Designing an antibody against a Bacillota anti-sigma factor antagonist

The starting design is an antibody Fv set against a largely helical face of an anti-sigma factor antagonist from Bacillota.

Target: MDIRSEKVGDVLVVRVSGELDLATAGEFRHRVDADLDRFGSRDVVIDFSELGFLDSSGLGALLGRYRRVAERGGRVAVSGCAPHVRRVLELSGVMRIIACHPSVREAVAAFGGDTSSASGGGVP

Starting design: VH: EVQLVESGGGLVQPGGSLRLSCAASGFTYSSLEIHWVRQAPGKGLEWVAYISDDIDLIYYADSVKGRFTISADTSKNTAYLQMNSLRAEDTAVYYCARDFYIDGDIVWDFDYWGQGTLVTVSS VL: DIQMTQSPSSLSASVGDRVTITCRASQSIRNNLAWYQQKPGKAPKLLIYSATSLQSGVPSRFSGSRSGTDFTLTISSLQPEDFATYYCQQHLYMPLTFGQGTKVEIK

Predicted structure:
């Protein structure tokens, strides 16, 4: 498993390649948690465009990151899921709480779009 | 010490309803992460439902989807299983079980179980 | 859904015997498998997680192994307290599924 992180605007983007499973979940957890702290980001996109495999153990680690980010008032999205990865997220019900976007760009834009949609709340 | 205690089982007619409770104690978490697993008399184990209250994640086995509703009340440290439209094949001992955790990660193995509560669906 | 098939459905053995129980998954589940022990009238107890890892407090006579989609629970020297039914459970994908169980009777 390889993990690369960058900040895009105020969003942490974490690219994961290889497999996220029982053997790699611990490394994923430690790296995402460290990068959230290091970059100081509230929102995170986990990019799965180069991920070849996801199982329930990997899903458990993803949900642990979701819980941590949500406690800080942030949002989590995933991007670029291959059909078999997307199926795992769908069957587990995770898509109800974590959005999956076609690309990192679209996922980041979805977080930015929330500020423009709040214009209705500025009425008197 | 960690404890899970089920209650609410009993005898009910087909088409009837029951609500089971799973009271949890001895946990250091502020949320409830509970599975229901059932065992028909003389049969094996069947996973039924899951709830994570703090992230609003809920999942059901196909055999109960649409008929059973899992919920939680974190202030009472209790999970519930509302069972509607009960059928004879729902007759079982119902266990609640806690998910195994590593540093906040869900592992989907059950390290603590309640003692079970019997549900009998019969005329 | 991933089907878990255990064998044998039951066995009888003497104290001190080596007992082997197998569980076969309907597809590759890698090491995403747990073993449970259930005594009559009691709830299940976790023995083995991640196919081979011994749960805290479980005697070292219990061990788990994997060969492809075949998983084995071994009791190296059967004790009177090991009279129970044993279940495997996969957690690769939802829904979580159990094997049918293997009843171990001590003679």

Heavy-chain acids pair with target Arg29, Arg65 and Arg67, while heavy CDR-H2 covers a hydrophobic patch around target Leu63 and Ile97. The light chain meets target Glu19, Asp21 and the stretch from Phe53 to Ser57.

Numbering is sequential along each chain; residues marked heavy or light are the antibody's, and all others are the target's. Every structure and verdict here comes from computation, not measurement. Each variant is compared with the parent sequence, the best design so far.

What do heavy L57G, heavy Y59K and light R30K do together? Heavy Leu57 rests on Leu63 and Val94, heavy Tyr59 hydrogen-bonds to the Leu91 backbone, and light Arg30 pairs with Glu19 and Asp21.

Result: They are predicted to impair binding severely, and no reliable pose emerges. Lost hydrophobic cover is a plausible cause, though the replacements cannot be separated.

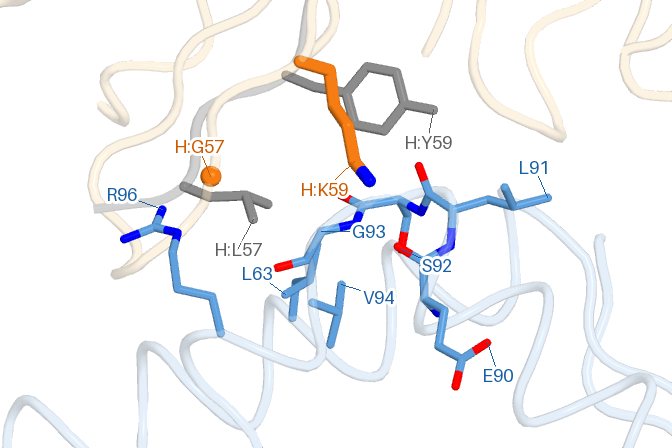
Heavy L57G and Y59K overlaid on the parent pose near Leu63 and Leu91, with old side chains gray, new ones orange and target residues blue. Here and below, any dashes link polar atoms that lie close in one sampled model; some don't hold up in repeat predictions, and the text doesn't count them.

How does a variant with heavy Y101F, D103R and D105S fare? Heavy Tyr101 grazes Arg67, heavy Asp103 forms a salt bridge with Arg29, and heavy Asp105 bridges Arg29 and Arg65.

Result: It is predicted to be highly damaging, with no dependable placement. Removing two acids and adding a positive charge beside target arginines probably turns attraction into repulsion.

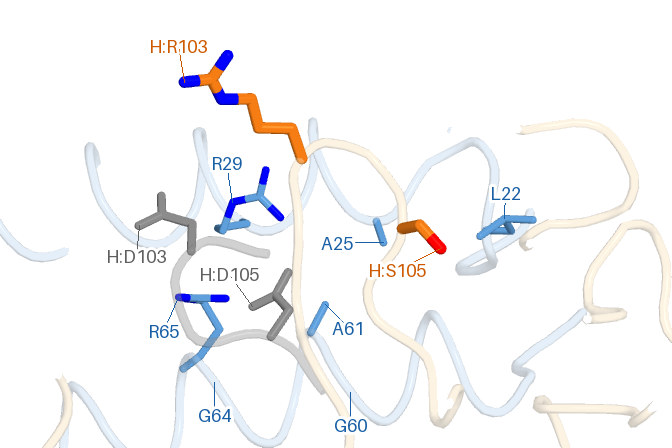
Heavy D103R and D105S overlaid on the parent pose near Arg29 and Arg65.

What if the same two arginine-binding aspartates receive heavy D103E and D105Y?

Result: The pair is predicted to be very harmful, leaving the pose uncertain. Glutamate keeps its charge, so suspicion falls on the tyrosine, uncharged and bulky where aspartate lay against Gly60 and Ala61.

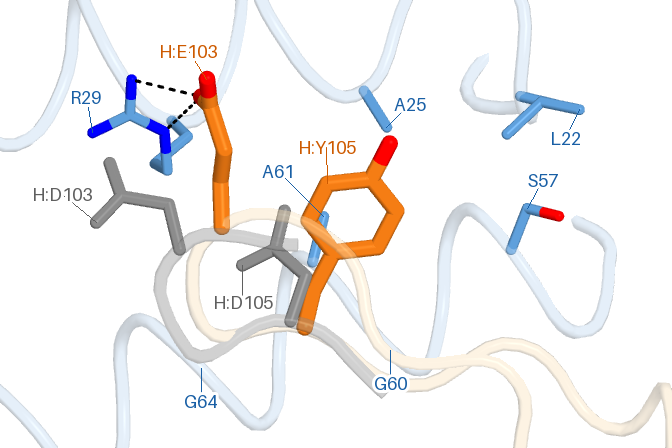
Heavy D103E and D105Y near Arg29, Gly60 and Ala61.

What follows from heavy G104Y and D105E? Heavy Gly104 hydrogen-bonds to Arg67 through its backbone, next to the doubly bridged heavy Asp105.

Result: The change is predicted to be neutral, and the parent sequence stays. The glutamate keeps both salt bridges, suggesting that charge matters more than exact length. The tyrosine keeps the backbone bond and adds contacts with Gly64, Arg68 and Glu71, without net gain.

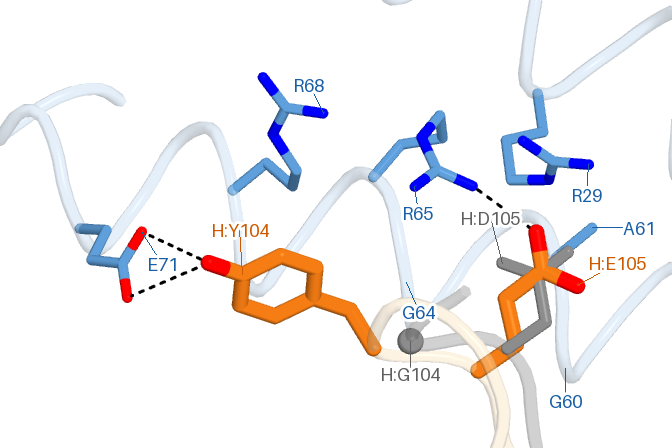
Heavy G104Y and D105E near Arg29, Arg65 and Glu71.

Heavy Ile102 only brushes Arg29. What does heavy I102Y do?

Result: It is predicted to impair binding. The ring lies against Arg29, but heavy Trp108 loses its hydrogen bond to the Ser56 backbone, and a backbone bond to Arg96 shifts from heavy Asp56 to heavy Ile58. The larger residue may nudge the antibody out of position.

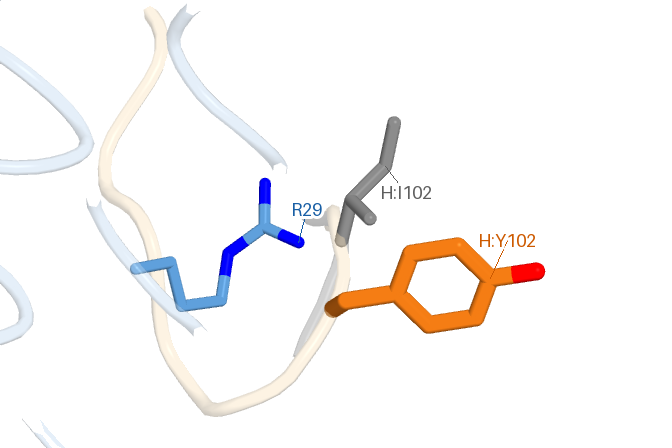
Heavy I102Y beside Arg29.

How do heavy D103G and light L92F compare with the parent sequence? Heavy Asp103 pairs with Arg29; light Leu92 touches Asp55 and makes backbone hydrogen bonds with Ser56.

Result: Together they are predicted to improve binding, and both are carried forward. The phenylalanine meets Phe53 as well as Asp55, though the Ser56 bonds drop out of this model. The glycine gives up the salt bridge, and heavy Tyr101 settles onto Arg67. Aromatic packing or loop flexibility could explain the gain.

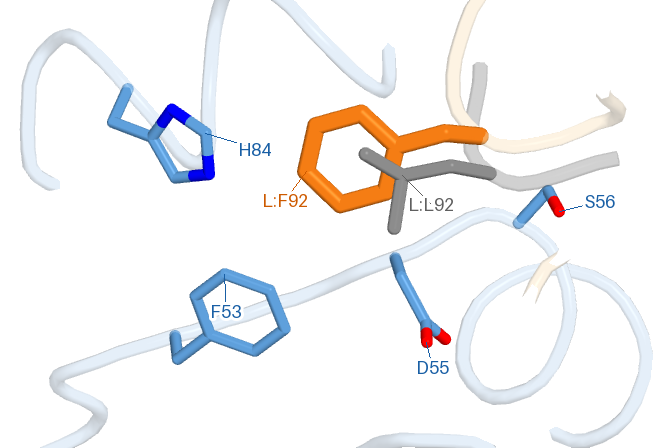
Light L92F near Phe53, Asp55 and Ser56.

What about heavy D54W, Y101W and D105Y? Heavy Asp54 pairs with Arg67, heavy Tyr101 leans on that arginine, and heavy Asp105 holds Arg29 and Arg65.

Result: This set is predicted to be strongly deleterious and yields no trustworthy complex. The large rings likely cannot make up for salt bridges to three arginines.

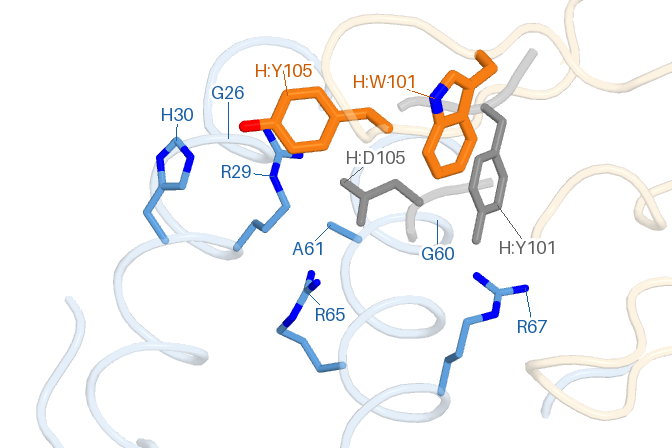
Heavy Y101W and D105Y overlaid on the parent pose near Arg29, Arg65 and Arg67.

Heavy Ile55 nestles against Leu63, Tyr66 and Arg67. What is the effect of heavy I55V?

Result: This single replacement is predicted to be severely damaging, with no convincing pose. Valine is just one carbon smaller, which suggests that the patch needs to be filled closely.

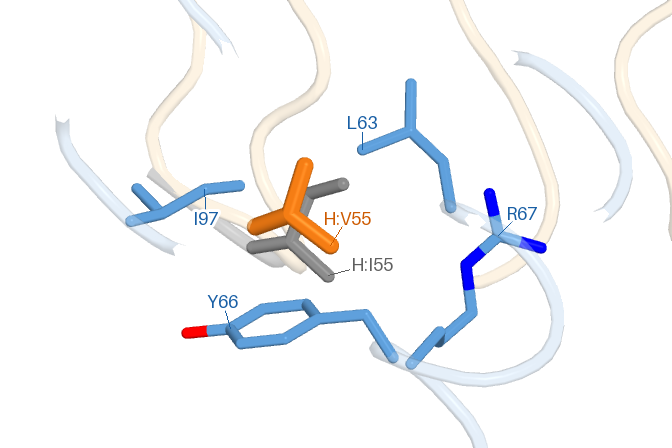
Heavy I55V among Leu63, Tyr66, Arg67 and Ile97.

What happens with heavy Y59D, Y101I and W108E? Heavy Tyr59 covers Leu91 and Ser92, heavy Tyr101 touches Arg67, and heavy Trp108 lies on Leu63 while bonding to the Ser56 backbone.

Result: Binding is predicted to be greatly impaired, and the pose is unresolved. Three rings disappear, and two acids would face largely nonpolar surface, where shedding water is probably costly.

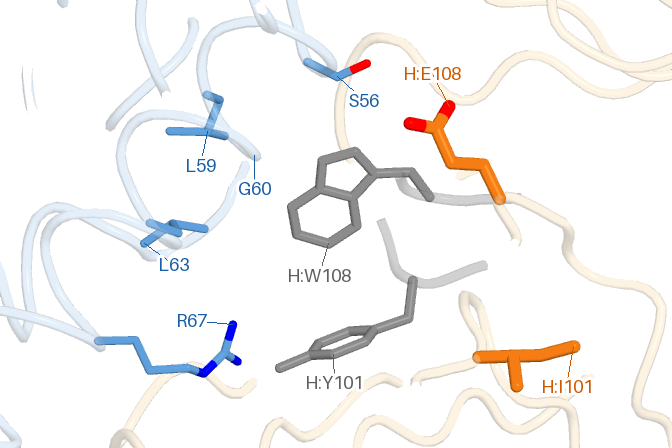
Heavy Y101I and W108E overlaid on the parent pose near Ser56, Leu63 and Arg67.

How do heavy D105W and W108L fare, replacing the partner of Arg29 and Arg65 and the ring over Ser56 and Leu63?

Result: They are predicted to be very harmful, with no credible docking. Tryptophan cannot form salt bridges and leucine's side chain cannot donate a hydrogen bond; either loss might suffice.

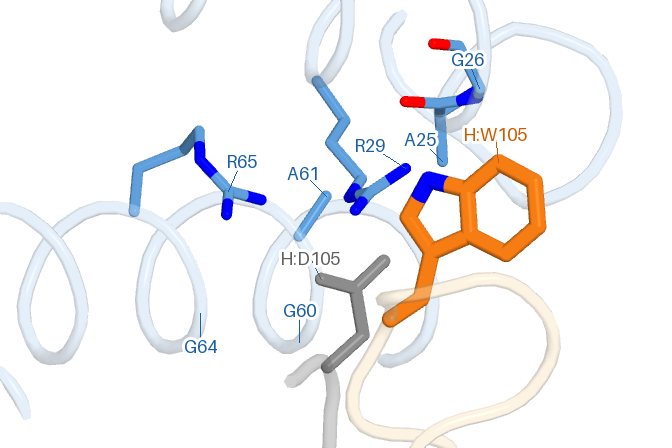
Heavy D105W near Arg29, Gly60 and Arg65.

Light Tyr93 now hydrogen-bonds to His84 and touches Val88 and Leu91. What does light Y93L do?

Result: The replacement is predicted to be beneficial and joins the parent sequence. Leucine retains only the Val88 contact, so the contacts alone do not explain the gain. A smaller aliphatic group may sit more easily on this nonpolar surface.

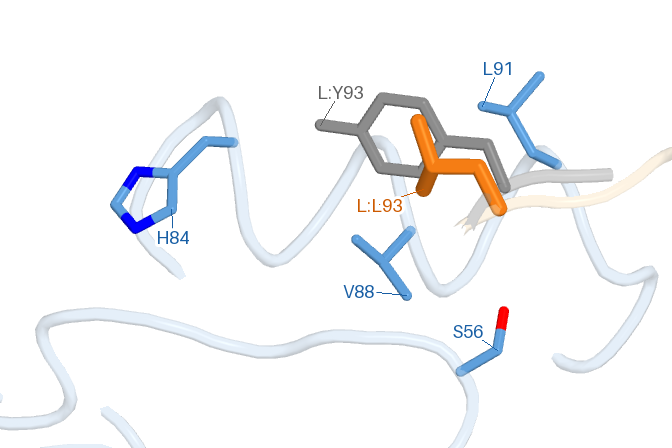
Light Y93L near His84, Val88 and Leu91.

What comes of heavy L57E, heavy Y59I and light F92Y? Heavy Leu57 contacts Leu63, Val94 and Ile97, heavy Tyr59 bonds to the Leu91 backbone, and light Phe92 rests on Phe53 and Asp55.

Result: The combination is predicted to be highly deleterious, without a reliable pose. A charge in the hydrophobic patch and the missing tyrosine are both plausible causes.

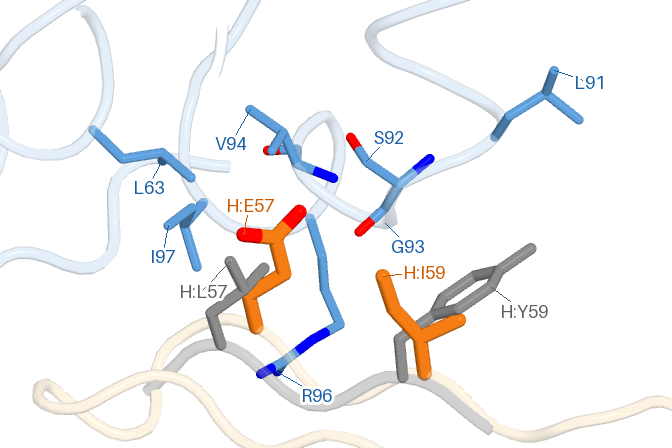
Heavy L57E and Y59I overlaid on the parent pose near Leu63, Leu91 and Ile97.

Heavy Ile55 currently touches Leu63, Tyr66, Arg67 and Ile97. How does heavy I55M fare?

Result: It is predicted to impair binding sharply, and the placement becomes uncertain. Methionine and valine are both hydrophobic, so the site appears to depend on isoleucine's particular size and branching.

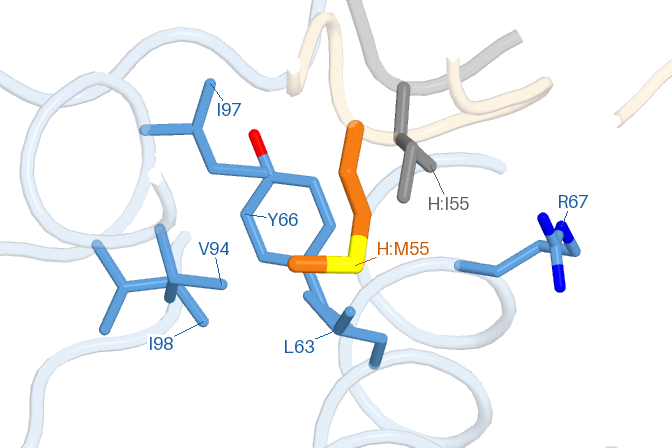
Heavy I55M overlaid on the parent pose near Leu63, Tyr66 and Ile97.

What do heavy E33F, heavy I106P and light M94F do? Heavy Glu33 pairs with Arg67, heavy Ile106 touches Leu63 and shares a backbone bond with Gly60, and light Met94 contacts Leu91 and Ser92.

Result: The trio is predicted to be advantageous and is kept. Heavy Phe33 covers Leu63, heavy Pro106 lies on Gly60, and light Phe94 meets Ser92. Hydrogen bonds form from heavy Ser31 to Arg67, heavy Tyr50 to Ser92 and heavy Ile102 to Arg29, while others to Arg65 and Arg96 vanish. The rearranged fit seems to outweigh the lost salt bridge, but no one replacement can be credited.

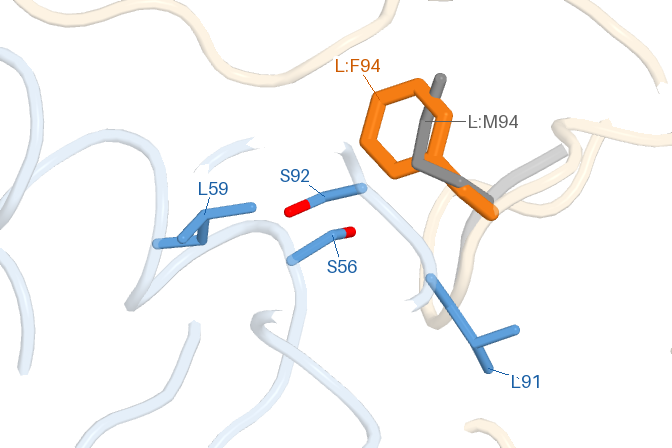
Light M94F near Leu91 and Ser92.

What about heavy Y50V and W108H? Heavy Tyr50 bonds to the Ser92 backbone; heavy Trp108 bonds to the Ser56 backbone and spans Gly60 and Leu63.

Result: These are predicted to be strongly damaging, with no settled pose. Valine lacks the hydroxyl, and histidine, though able to donate a hydrogen bond, may cover too little of the helix.

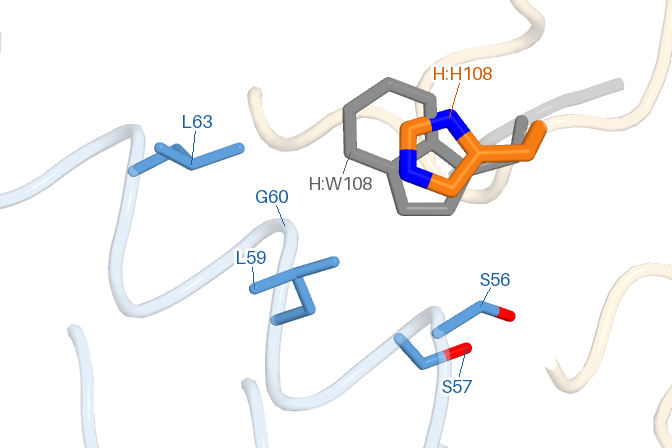
Heavy W108H near Ser56, Gly60 and Leu63.

How do heavy D56G, D105Q and P106E fare? Heavy Asp56 skims Arg96 and Ile97, heavy Asp105 bridges Arg29 and Arg65, and heavy Pro106 sits on Gly60.

Result: A large impairment of binding is predicted, and no dependable complex forms. Glutamine resembles the glutamate tolerated earlier but lacks its charge, which may matter, although the other replacements could contribute.

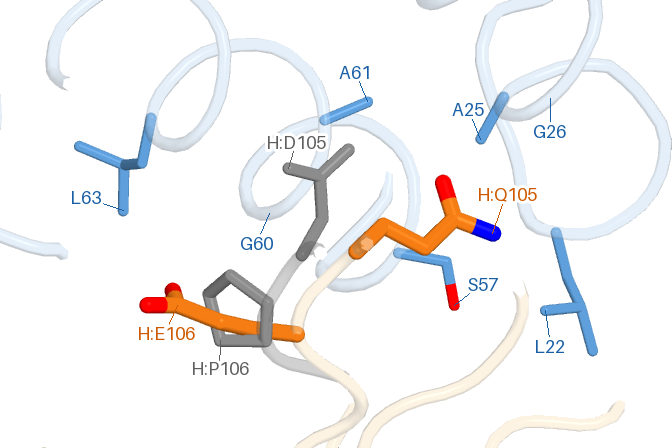
Heavy D105Q and P106E near Gly60, Ala61 and Leu63.

What follows from heavy L32Y, heavy I58T and light H91K? Heavy Leu32 grazes Arg67, heavy Ile58 grazes Arg96, and light His91 has a backbone bond to Ser56.

Result: They are predicted to be helpful and are retained. All three new residues make only glancing contact, and the Ser56 bond is lost. Light Ser50 now reaches Leu22, while heavy Leu57 leaves Leu63 and Val94. These contacts offer no clear explanation.

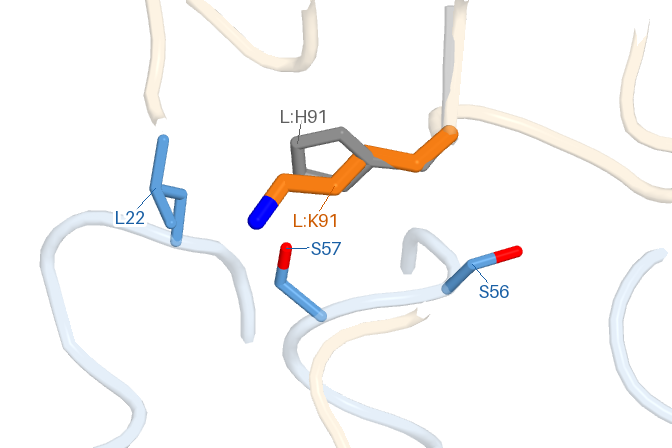
Light H91K near Leu22, Ser56 and Ser57.

This variant is the best overall, with a confidently modelled interface and binding predicted to be far better than at the start. It carries heavy L32Y, E33F, I58T, D103G and I106P, and light H91K, L92F, Y93L and M94F.

Final design: VH: EVQLVESGGGLVQPGGSLRLSCAASGFTYSSYFIHWVRQAPGKGLEWVAYISDDIDLTYYADSVKGRFTISADTSKNTAYLQMNSLRAEDTAVYYCARDFYIGGDPVWDFDYWGQGTLVTVSS VL: DIQMTQSPSSLSASVGDRVTITCRASQSIRNNLAWYQQKPGKAPKLLIYSATSLQSGVPSRFSGSRSGTDFTLTISSLQPEDFATYYCQQKFLFPLTFGQGTKVEIK

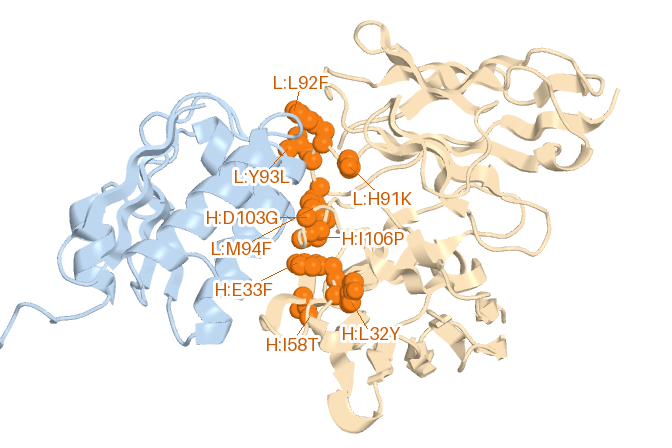
The final complex, with the target pale blue, the antibody pale orange and replaced side chains as orange spheres.

For this target, the predictions favor an acid at heavy 105, facing Arg29 and Arg65, and isoleucine at heavy 55, against Tyr66, Arg67 and Ile97. They favor keeping heavy Trp108 over Ser56, Gly60 and Leu63, heavy Leu57 by Ile97, and heavy Tyr50 and Tyr59 around Ser92, though these were only changed in combinations. The same caveat applies to the salt bridges from heavy Asp54 to Arg67 and from light Arg30 to Glu19 and Asp21.

Nonpolar surfaces appear to suit leucine at light 93, by Val88, and, with less direct evidence, phenylalanine at heavy 33 and light 92 and 94. The acids at heavy 33 and 103 seem dispensable. The predictions argue against uncharged residues at heavy 105, charges on the hydrophobic patches, tyrosine at heavy 102, and even conservative replacements at heavy 55.